# Designing a minibinder for a YkvA family protein

The target is a YkvA family protein from Bacteroidaceae.

Target sequence: MDNSKYNSSYSEKGLWEKIAKYAKKTGRGVVVNALKLYYAMALGVATPAQVAAIIGALGYFISPIDAVPDVLPGGLADDGGVLTLAVATLACCSDPKVVEAANAKASEWFD

Starting binder sequence: QNYSLEELENQLKGLKIMKSMAEDDAEEYEERIAELKAEGDSKDNLKKIALLKKYLKAAKNFISGLDYFIKETEKEIKALQ

Computed backbone of the complex, before any changes:
């Protein structure tokens, strides 16, 4: 499901591209957190209000994908910090089905 | 899904922290954009401005989603009190 028409900073394509970049940097924690947010939506666990926050967080995570050294994003976007805070804040990200799906998918890059 | 008052208060605190940080980022992007515009319309500056506008839009979209969820969380807390 792609909610990009409701938030132009978010797209599934952009998410997978950004995740792939973090997987190359050995960023397992960031990848798992992004996947928890994604699967909370994809598996239908997130409420509509949680989805709005998740799409915003993922869009903000994706937006620096084209960053160059002399135009760096702000501190919240640094090293996936937005994702860490979102996962810690949103109870849907702790659902066992979400955690299992996120870890299984992350294993495709790291194990 | 019925969350406890404690869970809702923790959620609200986290949402407000994220919103404050996104607002700080947005303000920084606006300042950077203004500085680059004042330097002139070189091809290099226009490219930098375009990137910063992309970051700014993402931050504003995030703030919008957080505002919606903050209001819903506040409604739920009020209903329990």
């Amino acid at each position: 499901m792609d909610n990009s028409k409701y938030n132009s900073s978010y797209s599934e394509k952009g998410l997978w591209e950004k995740i792939a970049k973090y997987a190359k940097k050995t960023g397992r924690g960031v990848v798992v957190n992004a996947l928890k947010l994604y699967y909370a939506m994809a598996l239908g666990v997130a409420t509509p209000a949680q989805v709005a926050a998740i799409i915003g967080a993922l869009g903000y995570f994706i937006s620096p994908i084209d960053a160059v050294p002399d135009v760096l994003p702000g501190g919240l976007a640094d090293d996936g910090g937005v994702l860490t805070l979102a996962v810690a804040t949103l109870a849907c990200c702790s659902d066992p089905k979400v955690v299992e799906a996120a870890n299984a998918k992350a294993s495709e890059w790291f194990d | 899904q019925n969350y406890s008052l404690e869970e809702l208060e923790n959620q609200l605190k986290g949402l407000k922290i994220m919103k404050s940080m996104a607002e700080d980022d947005a303000e920084e992007y606006e300042e950077r954009i203004a500085e680059l515009k004042a330097e002139g319309d070189s091809k290099d500056n226009l490219k930098k401005i375009a990137l910063l506008k992309k970051y700014l839009k993402a931050a504003k979209n995030f703030i919008s989603g957080l505002d919606y969820f903050i209001k819903e969380t506040e409604k739920e807390i009020k209903a329990l009190q």

Every structure and binding outcome described here is computed, and none has been measured.

## The two ends of the binding face on helix 2

What does K48V, early in the binder's second helix, do to the starting design, our first reference? Predicted binding is weaker. The long Lys48 lies against target Asp70 and Val71, whereas valine only grazes Val71. Reach probably matters here, and perhaps also a positive charge near the aspartate.

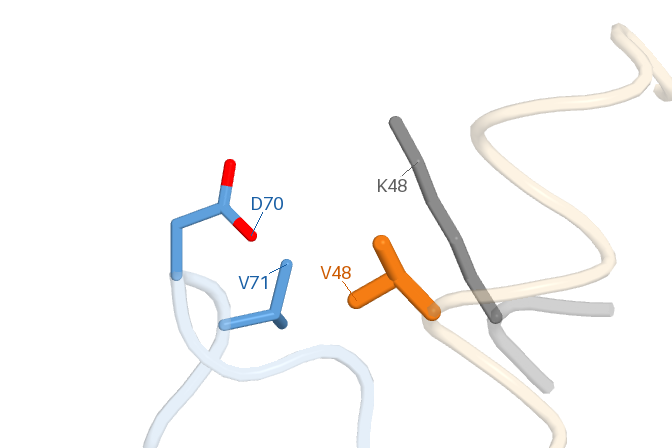
K48V beside target Asp70 and Val71, with the old side chain gray, the new one orange and target residues blue. Here and below, any dashes link polar atoms that lie close in one sampled model; the text counts only contacts that most of the models share.

How about F69Y, toward the other end of that helix? It comes out behind in the prediction. Tyrosine keeps the phenylalanine's contacts with target Ala49, Gln50 and Leu90, adds Ala53 and hydrogen-bonds to Gln50. Binder Met21, Asp25 and Leu51 each lose a contact, however, so the local gain may disturb the wider fit.

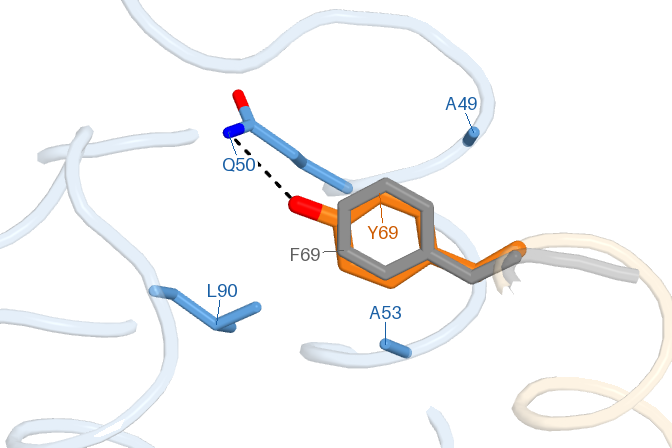
F69Y with target Ala49, Gln50, Ala53 and Leu90.

## Around target Tyr60 and its neighboring loop

What if A22R+K54M changes both helices at once? Predicted affinity decreases sharply. In helix 1, Ala22 only brushes target Leu76, while arginine reaches Tyr60, and binder Met21 and Asp25 lose packing. In helix 2, methionine trades the lysine's salt bridge with target Asp66 for contact with Pro64. Either substitution could be responsible.

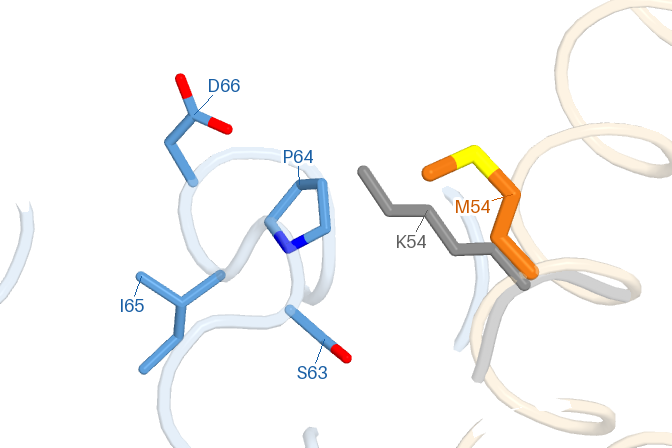
K54M with target Ser63, Pro64, Ile65 and Asp66.

How does Q11N+Y29D fare in helix 1? This variant is much less likely to bind, by the model, which finds no reliable arrangement for the complex. In the reference, Gln11 hardly meets target Thr89, but Tyr29 packs against target Tyr60, Pro73 and Gly74 and hydrogen-bonds to Tyr60 and the Gly74 backbone. Losing that ring is the likelier cause, though this step cannot separate the two.

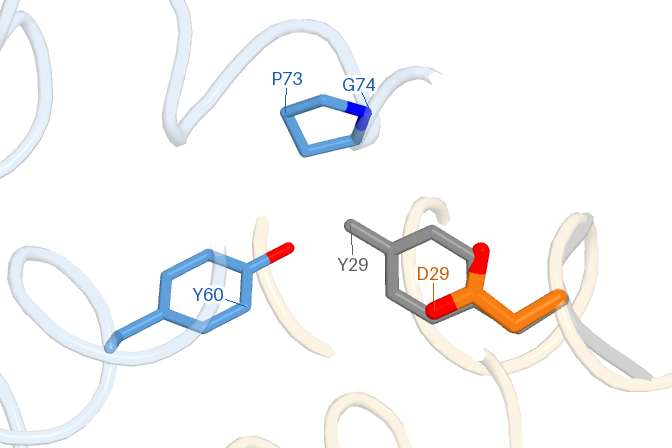
Y29D, overlaid on the earlier design's pose, with target Tyr60, Pro73 and Gly74.

What follows from removing a single methyl group with A22G? Predicted binding is far weaker. Both residues just skim target Leu76, so the local contacts do not explain it. Glycine may destabilize helix 1 or its fit against helix 2, where Leu51 and Tyr55 lose interactions with target Val71.

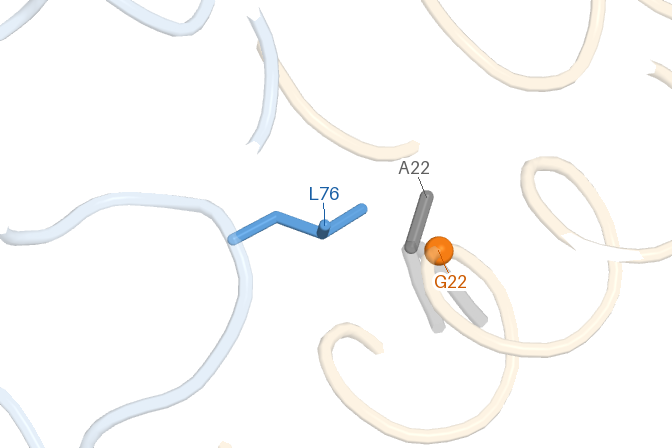
A22G near target Leu76.

Where does M18Y+K57E, one substitution in each helix, leave the design? It falls far behind in the prediction. Tyr18 retains the methionine's packing on target Leu85, Ala86 and Thr89 and adds hydrogen bonds to the target backbone. Glu57 loses the lysine's hydrogen bond to target Ser8. The ring may be too bulky or the charge reversal costly; the pairing leaves that open.

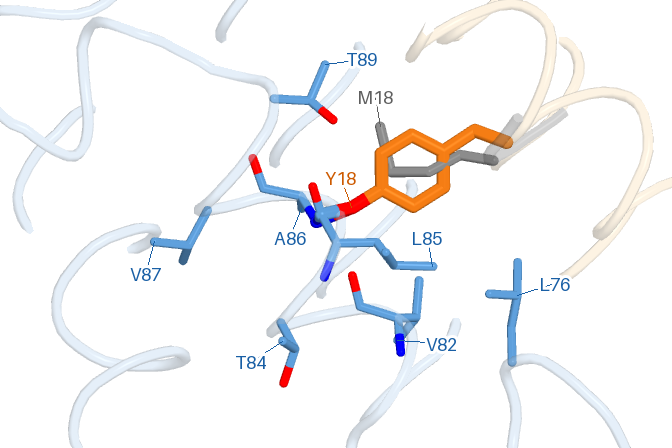
M18Y with target residues including Val82, Leu85, Ala86 and Thr89.

What about Y29L+K54Y, which removes one tyrosine and adds another? Predicted affinity drops steeply, and the model cannot place the binder with confidence. Leucine cannot make Tyr29's hydrogen bonds, and tyrosine cannot form Lys54's salt bridge to target Asp66. Both replacements of Tyr29 point toward a need for its ring and hydroxyl, but neither comes alone.

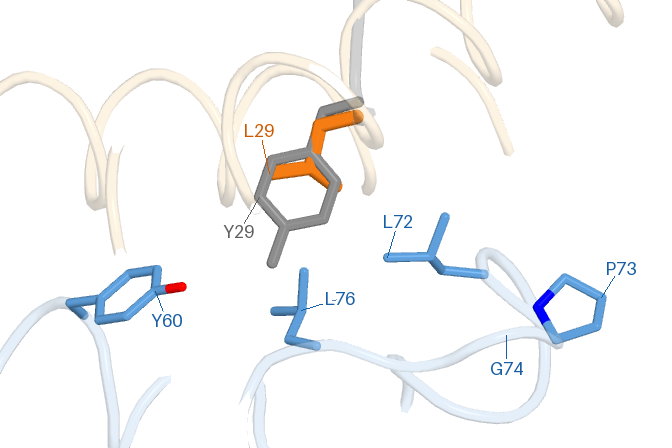
Y29L with target Tyr60, Leu72, Pro73, Gly74 and Leu76.

What happens with A59Y, in the middle of helix 2? By the model, binding becomes much less likely, and no dependable pose emerges. Ala59 sits directly against target Tyr60, which binder Asp25, Tyr29, Ala58 and Phe62 also contact. There is probably no room for another ring.

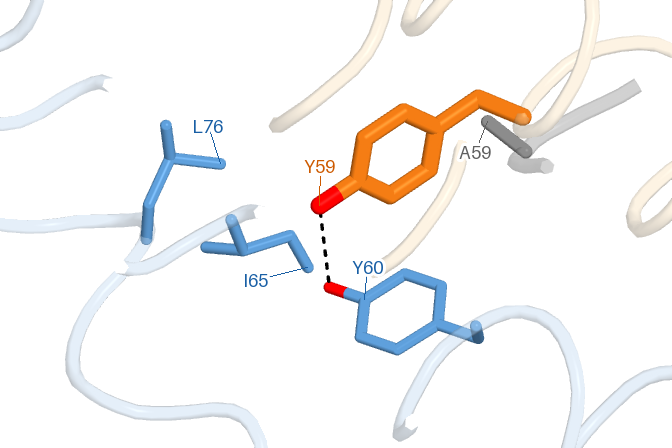
A59Y with target Tyr60, Ile65 and Leu76.

## Helix 2 and the binder's N-terminus

What does adding a methyl group with G65A do, further along helix 2? Predicted binding is stronger, and this design becomes the reference. Glycine scarcely reaches target Ala52 and Ala53, while alanine packs against Ala52 and Tyr6, and binder Ser64 now meets Tyr6 too. The methyl probably fills a small gap and steadies the helix. The gain comes despite losing Lys54's salt bridge, suggesting that this bond is dispensable.

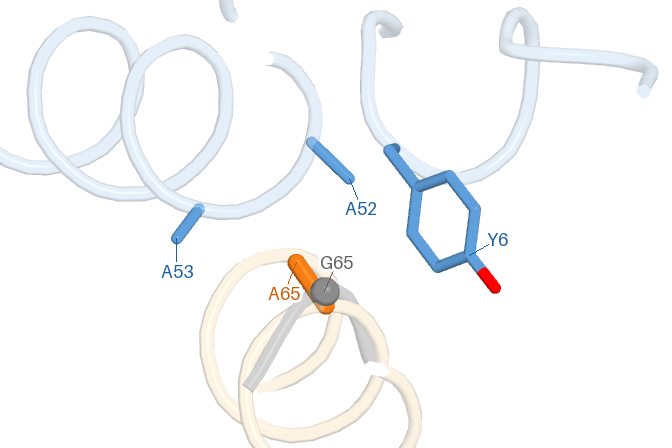
G65A with target Tyr6, Ala52 and Ala53.

How does M21I+F69Y compare with this new reference? Predicted affinity decreases. Met21 touches target Leu76 and Leu85, but the shorter, branched isoleucine keeps only Leu76. Tyr69 again hydrogen-bonds to target Gln50, and again the bond comes with no overall benefit. Isoleucine's own share of the loss is unknown.

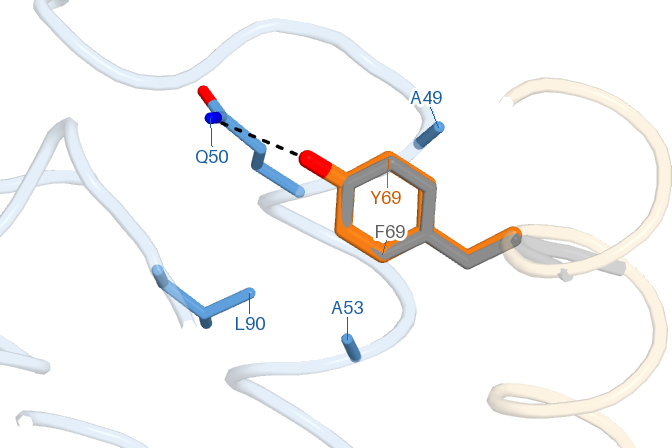
F69Y with target Ala49, Gln50, Ala53 and Leu90.

What about S64L, next door to Ala65? Predicted binding is about the same, and the reference stays. Serine touches target Tyr6, whereas leucine finds no lasting partner. Binder Lys54 regains its salt bridge and Asn61 loses a hydrogen bond to target Ser8, changes that may offset each other.

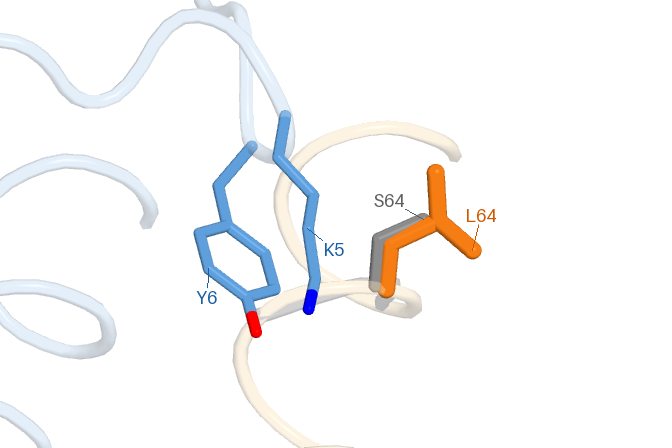
S64L near target Lys5 and Tyr6.

What if position 65 grows again, with A65Y? The variant lands far behind in the prediction. Tyrosine keeps target Tyr6 and Ala52 and adds Gly56, but binder Asp25 loses its packing on target Tyr60, and Tyr55 its hydrogen bond to the target Val71 backbone. A space that suits a methyl seems too tight for a ring.

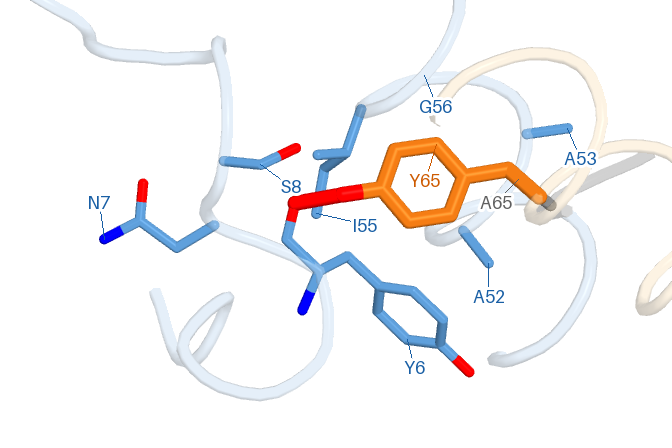
A65Y with target residues including Tyr6, Ala52, Ala53 and Gly56.

How does K54M fare with a partner at the binder's N-terminus, as Q1V+K54M? Predicted binding is much weaker. Neither residue at position 1 holds a contact. Lys54 rests on target Ser63 in this reference, while methionine has no steady partner, and binder Asp25 loses its hydrogen bonds to the backbone of target Gly75 and Leu76. Every variant lacking Lys54 fares badly in the model, though each carries a second substitution.

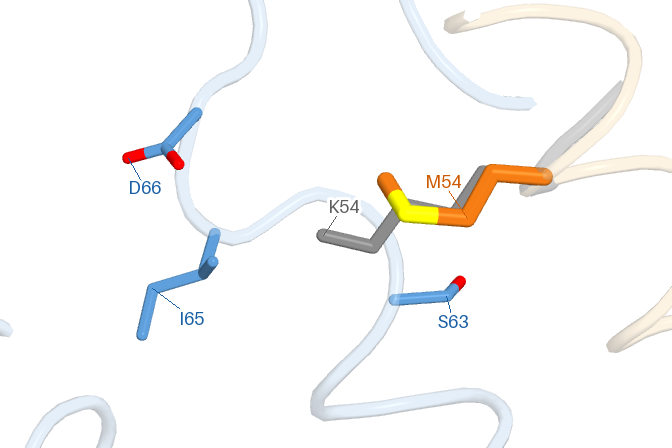
K54M with target Ser63, Ile65 and Asp66.

And Q1S+F69A, which shortens two side chains? It comes out ahead in the prediction and becomes the reference, retaining Ala65. Position 1 still has no steady contact. Of the phenylalanine's four target partners, alanine keeps only Ala49. Yet binder Tyr3 now packs on target Thr47 and Gln50, and Asn10 hydrogen-bonds to the target Ala88 backbone. Removing the ring may let the binder's N-terminal region settle closer, although Ser1 could also contribute.

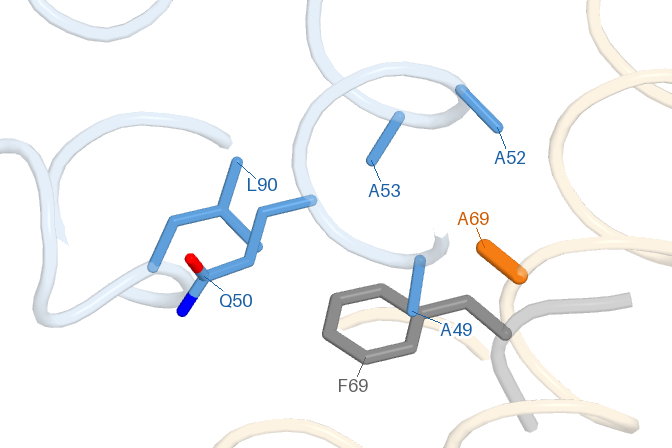
F69A with target Ala49, Gln50, Ala52, Ala53 and Leu90.

## The center and edges of the interface

What does A58G do, midway along helix 2? Predicted affinity hardly moves, so the reference stands. Alanine packs on target Tyr60, while glycine only grazes Tyr60 and Ser63, and binder Asn61, Phe62 and Ser64 each lose an interaction. The contacts do not explain why this costs so little.

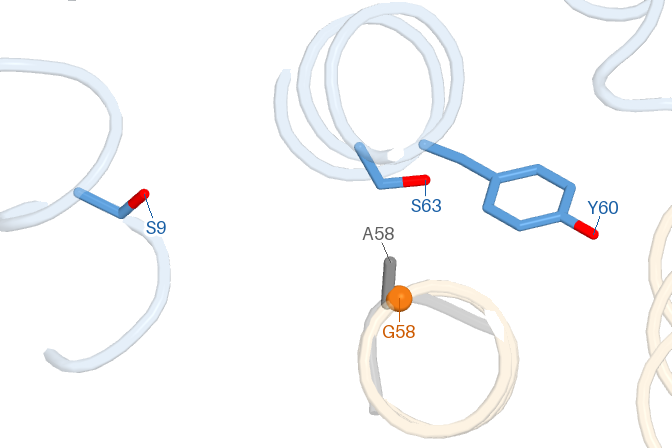
A58G with target Ser9, Tyr60 and Ser63.

What of E7Q+L51V, near the start of each helix? The pair finishes roughly level in the prediction and is not kept. Gln7 largely gives up the glutamate's contact with target Ala91. Val51 keeps the leucine's contact with target Val71 and adds Val68, so a smaller hydrophobic residue appears to serve here.

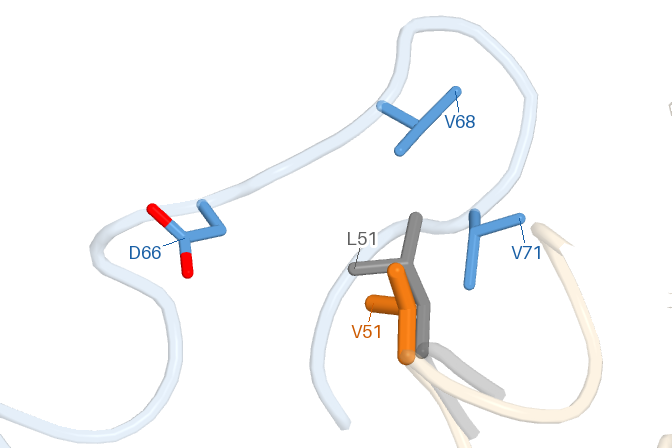
L51V with target Asp66, Val68 and Val71.

Does E7L+T73M, with a more hydrophobic residue in each helix, change anything? The design is about as likely to bind as before, by the model, and the reference is unchanged. Leu7 touches target Ala91 as glutamate does, and Met73 packs on target Ala49, which threonine only brushes. Binder Gln11 gains contacts while Asn10 and Phe62 each lose one, perhaps an even trade.

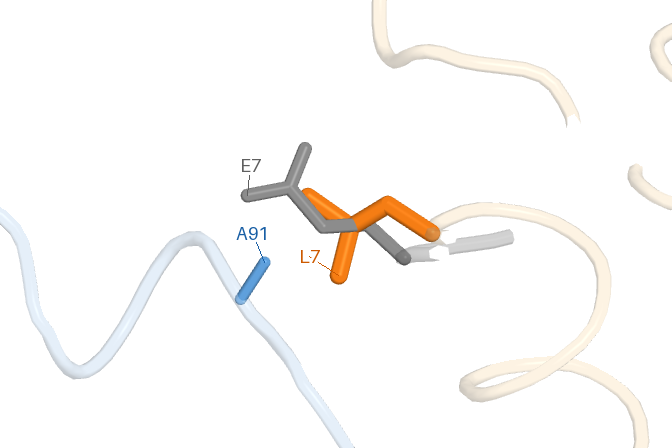
E7L beside target Ala91.

## The whole interface

The best design carries Q1S+G65A+F69A. Its predicted binding is far stronger than that of the starting design, and its interface is modelled with confidence.

Final binder sequence: SNYSLEELENQLKGLKIMKSMAEDDAEEYEERIAELKAEGDSKDNLKKIALLKKYLKAAKNFISALDYAIKETEKEIKALQ

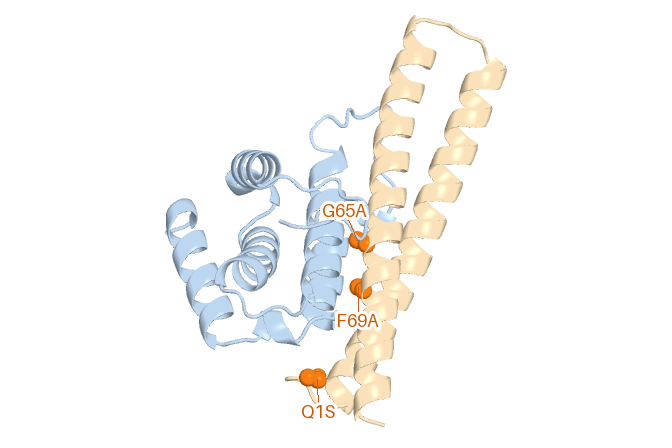
The final complex, with the target pale blue, the binder pale orange and side chains that differ from the start as orange spheres.

So what does this target want? The predictions favor a close fit around target Tyr60, with binder Asp25 and Tyr29 hydrogen-bonding to it and Phe62 packing alongside. Binder Tyr55 covers target Pro64, Val71 and Pro73, while Met18 and Met21 lie against the surface spanning target Leu76 to Thr89. Position 48 prefers long lysine to valine, and Lys54 is worth keeping on less direct evidence.

The predictions also favor alanine at binder positions 22, 59 and 65, and probably at 69. Positions 7, 51, 58, 64 and 73 tolerate the substitutions tried. Avoid glycine at 22, tyrosine at 59, 65 or 69, and probably any replacement of Tyr29. In these models, an extra contact or hydrogen bond can easily cost more elsewhere than it gains locally.